A nanobody against a polymerase beta nucleotidyltransferase domain-containing protein

The site on this polymerase beta nucleotidyltransferase domain-containing protein posed a problem of mixed chemistry. It combined an N-terminal loop, a helix bearing both basic and aliphatic side chains, and a largely hydrophobic C-terminal strand. A binder had to cover nonpolar surface while accommodating nearby charges and backbone groups.

Target sequence: MVQIEKQDLLILRSILGKYPYKFYAYGSRIKGNAKKFSDLDLCIMDDINYEVLLKIREALDESDISIHIDIKRWNIDMNEDFRSLIKNDLILFH

Starting nanobody: QVQLVESGGGLVQAGGSLRLSCAASGNIDDALEWGWYRQTPGSQRELVATILAEDLDYAGNTNYVDSVKGRFTISGDNAKNTVYLQMSSLKPEDTAVYYCNLLLYEEDLNAIEQYWGQGTQVTVSS

Computed backbone of the complex, before any changes:
């Protein structure tokens, strides 16, 4: 499962749905131990232009989402040891 | 309570075609996304194809693993709460158990939950 309030989910999907990228969830919100204001940790395995990633982050920051959304690029922003640790636990979010 | 049931698997010669179906029972009004996955013994379950629940009647917002692009098509029918996988030009490497997946928002849990079918065997002979 991915722990998220419905209103936040709807806003998040409306923003992410404008882009052709697949987003995967990891971290506390998939482990069932998320605190109310824990970040939602997402990663993108697709190649993405950094300018586009900045636009997505800006749209999320300007939205009414009640939690922080952290987005990392799988191959660029995450080291190999961490990727190996979480690879089997990823949940397709969008 | 949501249950998923796959059908349409079986034995087929290489180059042949099969159509898999997955029907959901129960209330899926808050469905987010359907998927097909496959698994061979000793390996992890692999994503094959996905489609957004809102686009089920007209193949919008689909994704495929590279090894099946141009050969497999995901589609569905909202009136029947059913997703399909049309498999063409089948290869021995496509031999696996195929699983249906549904992502559904559960309001009582404030969470996205995953539902899985039992799986259907597809065997492609050379």
């Amino acid at each position: 499962m991915v722990q998220i309030e419905k209103q936040d989910l709807l806003i998040l999907r409306s923003i992410l749905g404008k882009y052709p990228y697949k987003f995967y969830a990891y971290g506390s919100r998939i482990k069932g131990n998320a605190k109310k204001f824990s970040d939602l940790d997402l990663c993108i395995m697709d190649d993405i232009n950094y300018e586009v990633l900045l636009k997505i982050r800006e749209a999320l920051d300007e939205s009414d989402i009640s939690i922080h959304i952290d987005i990392k690029r799988w191959n660029i922003d995450m080291n190999e040891d961490f990727r190996s640790l979480i690879k089997n636990d990823l949940i397709l979010f969008h | 309570q949501v249950q998923l049931v796959e059908s349409g698997g079986g034995l087929v010669q290489a180059g042949g075609s099969l159509r898999l179906s997955c029907a959901a029972s129960g209330n899926i009004d808050d469905a987010l996304e359907w998927g097909w996955y496959r698994q061979t013994p000793g390996s992890q379950r692999e994503l094959v194809a996905t489609i957004l629940a809102e686009d089920l009647d007209y193949a919008g917002n689909t994704n495929y693993v590279d090894s099946v692009k141009g050969r497999f098509t995901i589609s569905g029918d909202n009136a029947k709460n059913t997703v399909y996988l049309q498999m063409s030009s089948l290869k021995p490497e496509d031999t696996a158990v195929y699983y249906c997946n549904l992502l559904l928002y559960e309001e009582d849990l404030n969470a996205i939950e995953q539902y899985w079918g039992q799986g259907t065997q597809v065997t492609v002979s050379s």

All structures and outcomes here were predicted by modelling, and none was tested by experiment. Residues are numbered sequentially along each chain, without an antibody numbering scheme. Each candidate carried mutations in the nanobody and was compared with the reference, the best design up to that point, beginning with the starting sequence.

1. Tyr105→His + Ala111→Tyr, both in CDR3, ranked about level with the reference and was not retained. Tyr105 had hydrogen-bonded to the target's backbone at Ile4 and Lys6 and lain against Lys6 and Leu9, while Ala111 touched the target's Met1. The candidate adopted a different pose, with His105 against the target's Lys55 and Tyr111 lacking a steady partner. The tie therefore did not show that histidine could do the tyrosine's job.

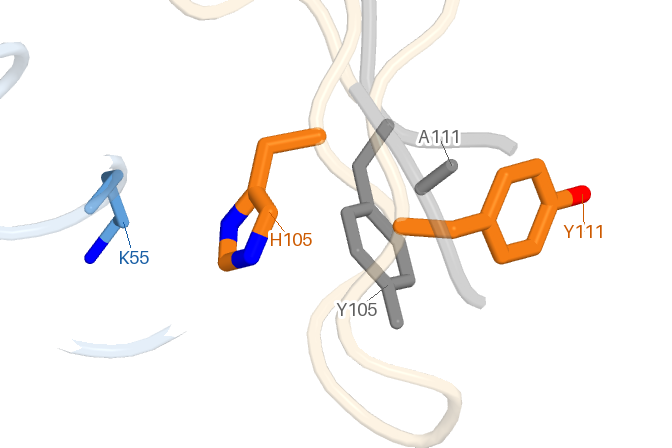
Tyr105→His + Ala111→Tyr near target Lys55, with the old binder laid onto the new pose, old side chains in gray, new ones in orange and target residues in blue. The close-ups each come from a single predicted structure, whose polar contacts are dashed; the discussion ignores those that don't recur across predictions.

2. Glu113→Trp + Gln114→Trp scored far below the reference. These CDR3 residues had rested against the target's Met1 and Ile91, respectively, and with tryptophans in their place no reliable pose emerged. Hydrophobic neighbors might seem to invite aromatic rings, but adjacent indoles may have been too bulky here. The effect of each could not be separated.

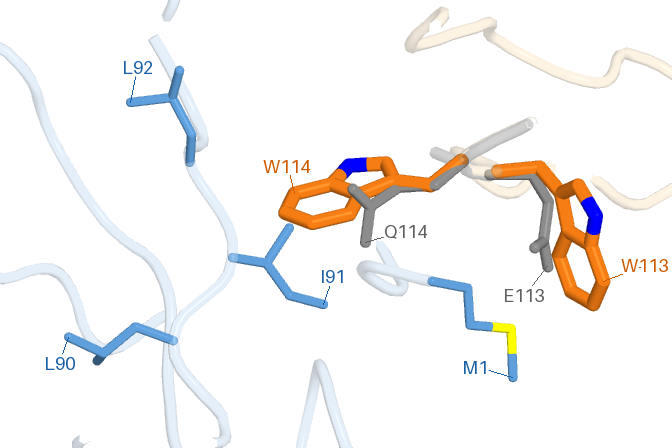
Glu113→Trp + Gln114→Trp laid onto the earlier pose, with target Met1, Leu90, Ile91 and Leu92.

3. With Asp30→Glu + Asn110→Val, the modelled interface improved, and this candidate became the reference. In CDR1, Glu30 preserved the salt bridge to the target's Lys6. In CDR3, Val110 kept both the main-chain hydrogen bond to the target's Ile4 and the contact with Glu5, while the binder's Glu107 ceased to lie against Lys6. The contacts did not explain the gain, although glutamate's longer reach or valine's preference for an extended backbone may have helped.

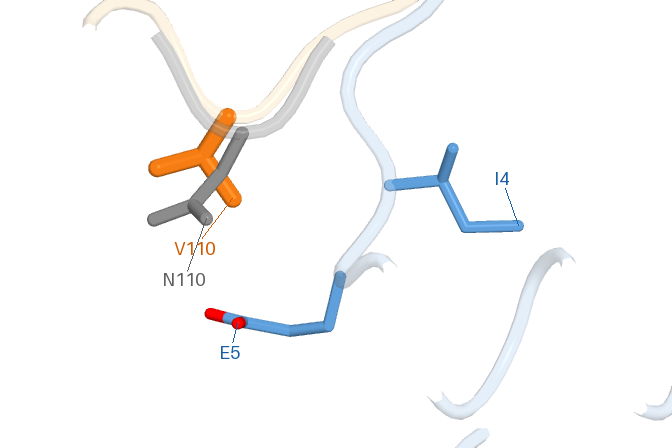
Asn110→Val beside target Ile4 and Glu5.

4. Glu33→Ile, in CDR1, outperformed the reference in silico and was carried forward. The glutamate had only grazed the target's Leu92, Phe93 and His94, whereas isoleucine settled against His94. A branched hydrocarbon probably suited this largely nonpolar strand better than a carboxylate, which is costly to strip of water. Elsewhere, the binder's Gln44 gained contact with the target's Lys87, and Ala111 with the target's Gln3.

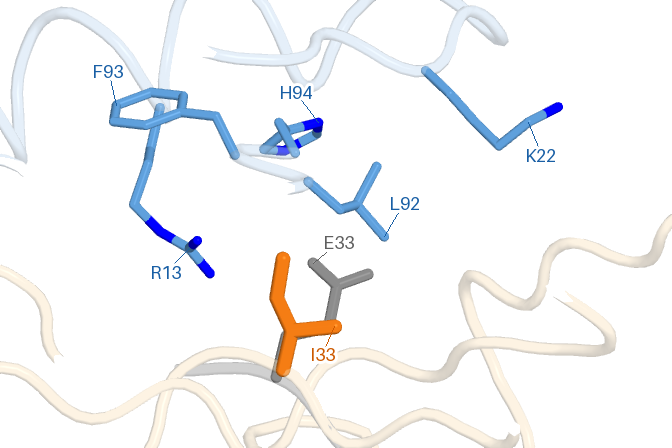
Glu33→Ile among target Arg13, Lys22, Leu92, Phe93 and His94.

5. Leu52→Gln, in CDR2, was predicted to bind more tightly and became the new reference. Leu52 had touched the target's His94 in the starting design, but by this stage it merely brushed the target's Arg13. Glutamine formed a hydrogen bond with that arginine. An amide oxygen can accept a bond from a guanidinium group, as leucine cannot, which plausibly accounted for the gain.

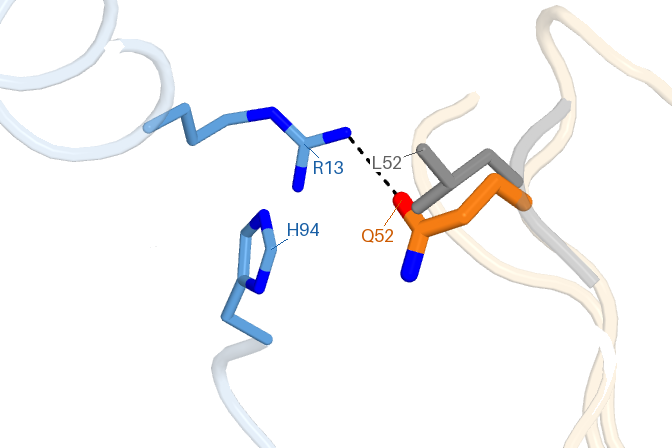
Leu52→Gln with target Arg13 and His94.

6. Tyr105→Met + Ala111→Phe ranked much worse than the reference. The model could no longer place the binder with confidence. Methionine offered hydrophobic surface but lacked the hydroxyl with which tyrosine could engage the target's backbone at Ile4 and Lys6. Phenylalanine also put a large ring where Ala111 had met the target's Met1 and Gln3, so either mutation might have contributed.

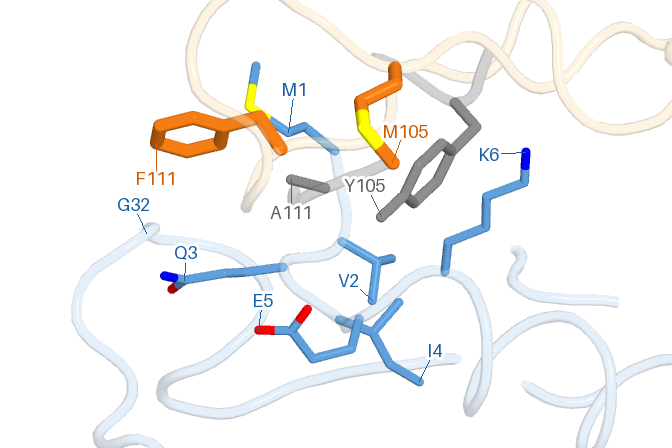
Tyr105→Met + Ala111→Phe with target Met1 through Lys6 and Gly32.

7. Tyr105→Ile, made alone, also fell far below the reference. No dependable pose remained. Isoleucine might have been expected to suit the target's Leu9 and the aliphatic stem of Lys6, but it is shorter than tyrosine and has no polar tip. Hydrophobic character alone appeared insufficient at this position.

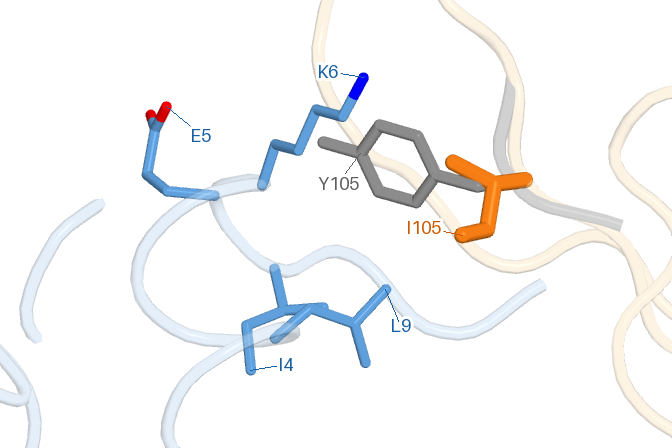
Tyr105→Ile with target Ile4, Glu5, Lys6 and Leu9.

8. Tyr105→Ser underperformed by a wide margin in silico. Serine retained a hydroxyl, yet the binding geometry became uncertain. Held so close to the binder's main chain, that group probably could not reach the target's backbone, and no ring remained to cover the target's Lys6 and Leu9.

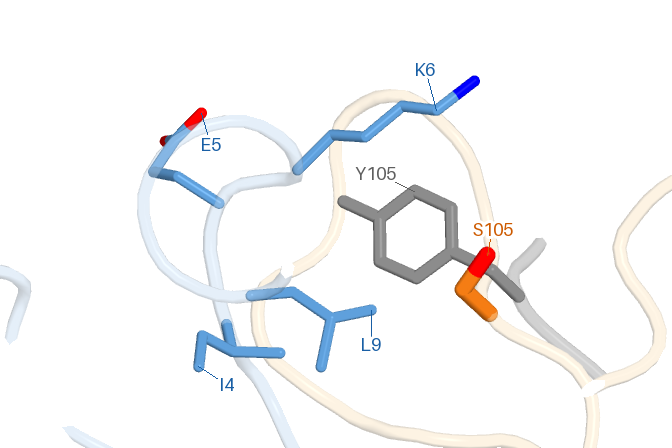
Tyr105→Ser laid onto the earlier pose, with target Ile4, Glu5, Lys6 and Leu9.

9. Ala111→Gly + Glu113→Thr left the ranking essentially unchanged, and the reference stood. Gly111 only skimmed the target's Val2, Gln3 and Ile4, giving up alanine's contacts with Met1 and Gln3, and Thr113 lost glutamate's contact with Met1. Meanwhile, the binder's Leu109 came against the target's Met1, and Gln114 against its Ile91. The contacts of these two side chains seemed replaceable, perhaps because their neighbors could compensate.

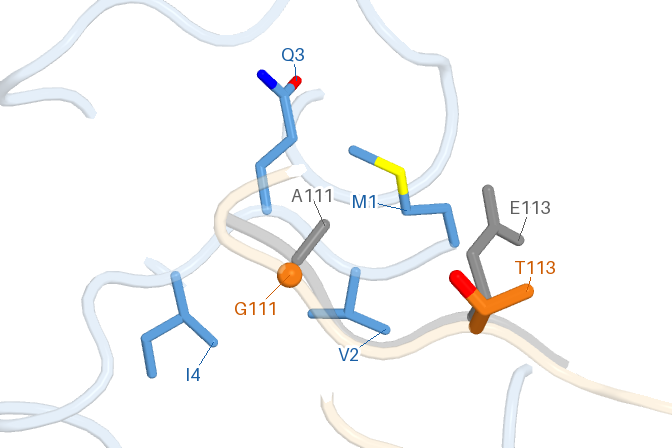
Ala111→Gly + Glu113→Thr along target Met1, Val2, Gln3 and Ile4.

10. Under Leu103→Val + Tyr105→Thr, the modelled interface deteriorated sharply. The pair yielded no trustworthy pose. Leu103, in CDR3, had made only glancing contact with the target's Ile91 and Leu92, and valine was shorter still. Threonine, like serine, lacked tyrosine's ring and reach. The earlier single mutations at 105 suggested that this loss could have sufficed, leaving the effect of Val103 unknown.

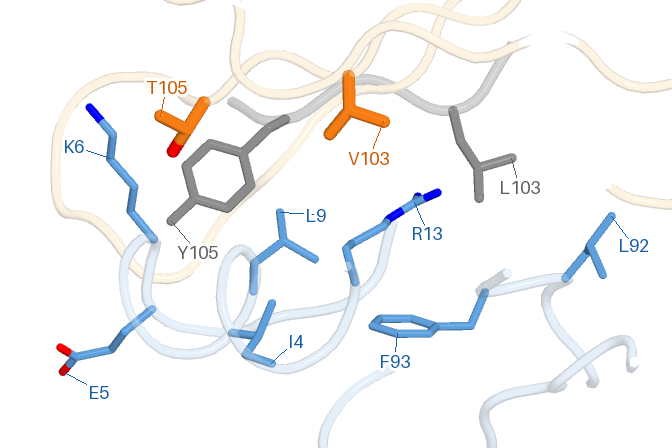
Leu103→Val + Tyr105→Thr with target Ile4, Glu5, Lys6, Leu9, Arg13, Leu92 and Phe93.

11. Leu32→Tyr, in CDR1, scored far below the reference. Leucine had lain against the target's Arg13, and its replacement left the complex without a well-defined arrangement. Aromatic rings often stack favorably on arginine, but this position may have had room only for a more compact aliphatic group.

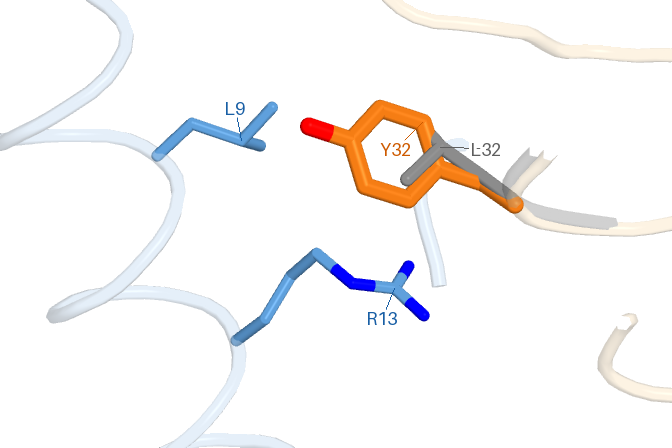
Leu32→Tyr laid onto the earlier pose, with target Leu9 and Arg13.

12. Leu103→Met + Glu113→Arg ranked better and replaced the reference. Where leucine had scarcely reached the target's C-terminal strand, Met103 nestled against its Leu92. Arg113 made no steady contact with the target, forfeiting glutamate's contact with Met1, and the binder's Ala111 no longer touched the target's Gln3. Methionine's longer, flexible chain offered a plausible explanation, but neither mutation was tried alone, and the charge reversal may also have mattered.

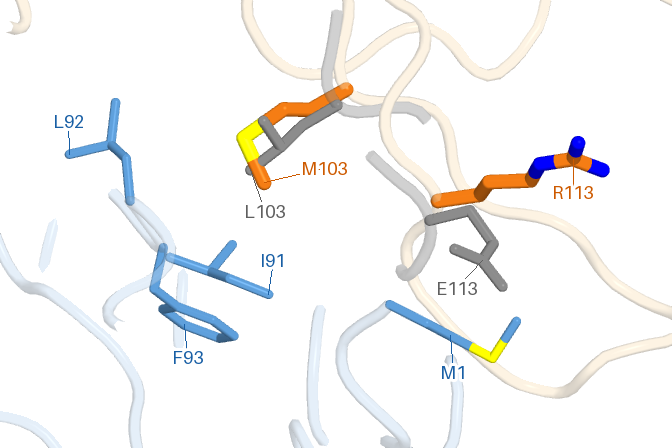
Leu103→Met + Glu113→Arg with target Met1, Ile91, Leu92 and Phe93.

13. Leu32→Phe + Ile112→Gly was predicted to bind far more weakly. No credible pose was found. Ile112, in CDR3, had formed a main-chain hydrogen bond with the target's Val2 and fitted its side chain among Val2, Ile4, Leu9 and Phe93. Glycine removed that hydrophobic bulk and would be expected to loosen the loop. Phe32 again put a ring in place of the leucine beside the target's Arg13, so both mutations were suspect.

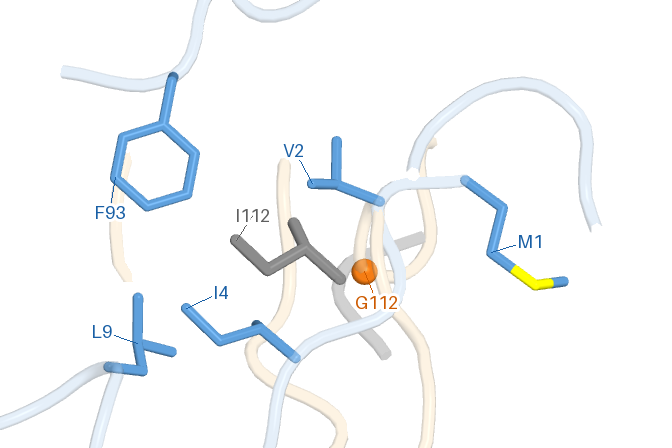
Ile112→Gly laid onto the earlier pose, with target Met1, Val2, Ile4, Leu9 and Phe93.

14. Tyr105→Gln ranked far worse than the reference. Although glutamine can donate and accept hydrogen bonds, the binder was not confidently positioned. A flexible amide apparently could not replace a rigid ring that both covered the target's Lys6 and Leu9 and presented a hydroxyl to its backbone.

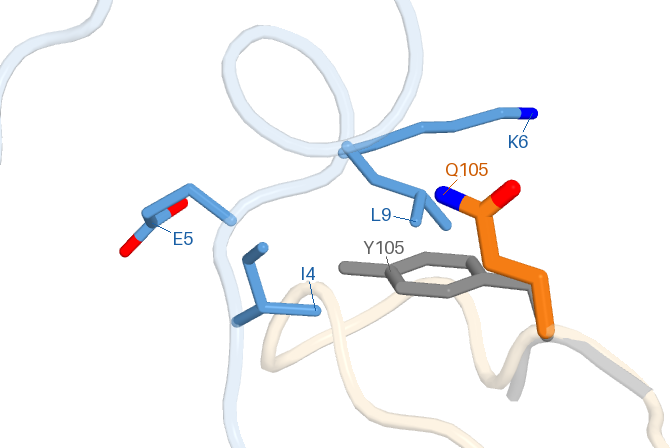
Tyr105→Gln with target Ile4, Glu5, Lys6 and Leu9.

15. Ile112→Leu + Gln114→Val greatly underperformed the reference in silico. Leu112 kept the main-chain bond to the target's Val2 and still met Leu9 and Phe93, but no longer nestled against Val2 and Ile4. Val114 made firmer contact with the target's Ile91 than glutamine had. Elsewhere, the binder's Gln44 lost its hydrogen bond to the target's Asn88, and Met103 lost contact with the target's Leu92. New contacts of Gln44 with the target's Lys87 and of Ala111 with its Gln3 did not compensate. Isoleucine's branching may have mattered, though the paired mutation prevented a firm assignment.

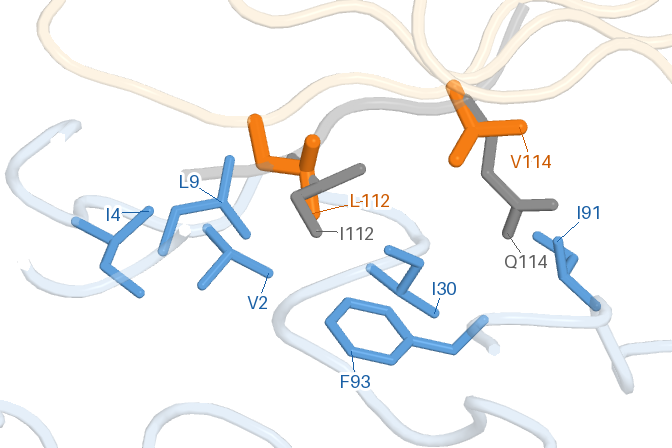
Ile112→Leu + Gln114→Val with target Val2, Ile4, Leu9, Ile30, Ile91 and Phe93, the old binder laid onto the new pose.

16. With Gln52→Leu + Gln114→Lys, the modelled interface deteriorated severely. Restoring leucine removed the hydrogen bond to the target's Arg13 and left position 52 without a steady partner. Lys114, like the glutamine before it, hardly touched the target's Ile91, and the framework residue Leu47 lost contact with the target's Lys22. The result agreed with candidate 5 on the value of Gln52, although the lysine may have added to the decline.

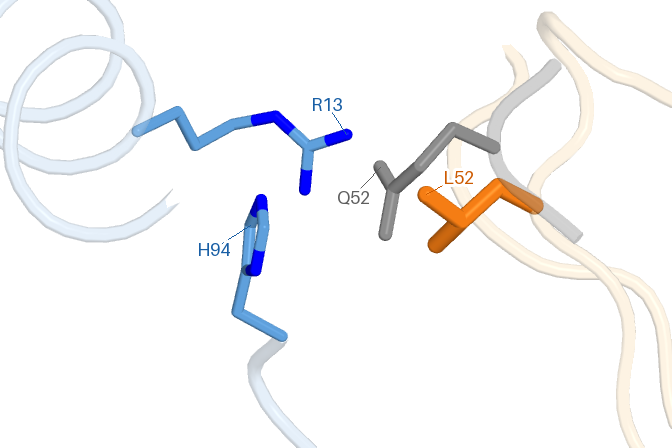
Gln52→Leu with target Arg13 and His94.

17. Tyr105→Arg scored far below the reference. Tyrosine's contacts with the target's Ile4, Lys6 and Leu9 gave way to an unresolved pose. Arginine had length and hydrogen-bond donors, but it lacked the aromatic ring and would have brought a positive charge close to the target's Lys6.

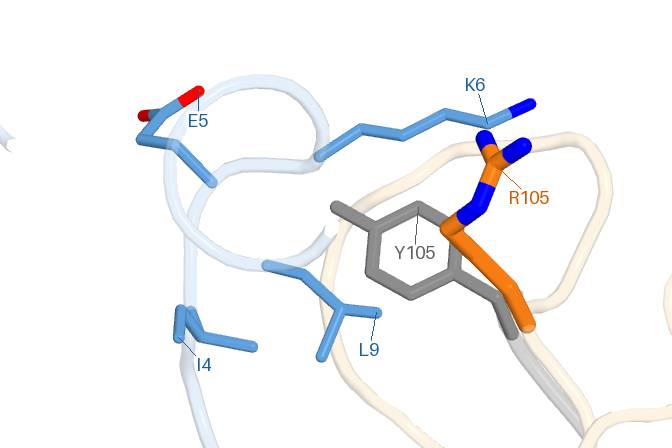
Tyr105→Arg laid onto the earlier pose, with target Ile4, Glu5, Lys6 and Leu9.

Candidate 12 was thus the best design. It carried Asp30→Glu + Glu33→Ile + Leu52→Gln + Leu103→Met + Asn110→Val + Glu113→Arg, ranked far better than the starting nanobody, and had a confidently predicted interface.

Final nanobody: QVQLVESGGGLVQAGGSLRLSCAASGNIDEALIWGWYRQTPGSQRELVATIQAEDLDYAGNTNYVDSVKGRFTISGDNAKNTVYLQMSSLKPEDTAVYYCNLMLYEEDLVAIRQYWGQGTQVTVSS

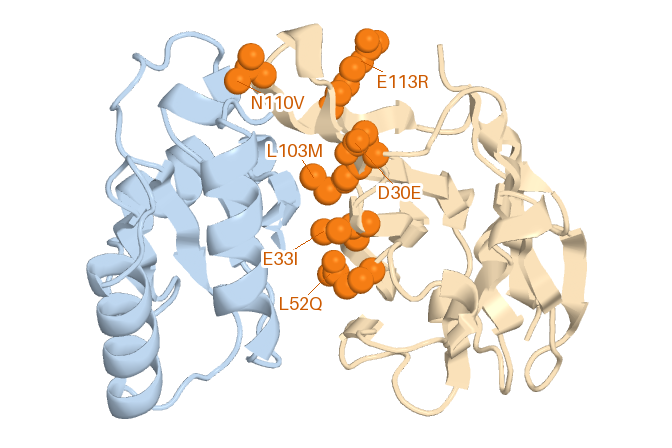
The whole final complex, with the target in pale blue, the binder in pale orange and the side chains that differ from the start as orange spheres.

The predictions favored a binder whose CDR3 paired with the target's N-terminal backbone through Val110 and Ile112, with isoleucine filling the hydrophobic cluster of target Val2, Ile4, Leu9 and Phe93. They favored tyrosine at 105, probably for its combination of ring and hydroxyl, since no candidate that replaced it confidently kept the original pose.

On the target's helix, the preferred design met Lys6 with acidic side chains at 30 and 107, and Arg13 with leucine at 32 and a hydrogen-bonding glutamine at 52. On the C-terminal strand, it placed nonpolar Ile33 against His94, and Met103 and Thr50 against Leu92. The framework added Gln44 at the target's Asn88, and Leu47 and Asn63 at its Lys22.

Positions 111 and 113 appeared more permissive, although no candidate with an aromatic residue at either ranked better. The predictions argued against replacing Tyr105 or placing a ring at 32. Less certainly, because these mutations came in pairs, they also argued against reshaping Ile112, substituting Gln114 or placing tryptophans side by side at 113 and 114.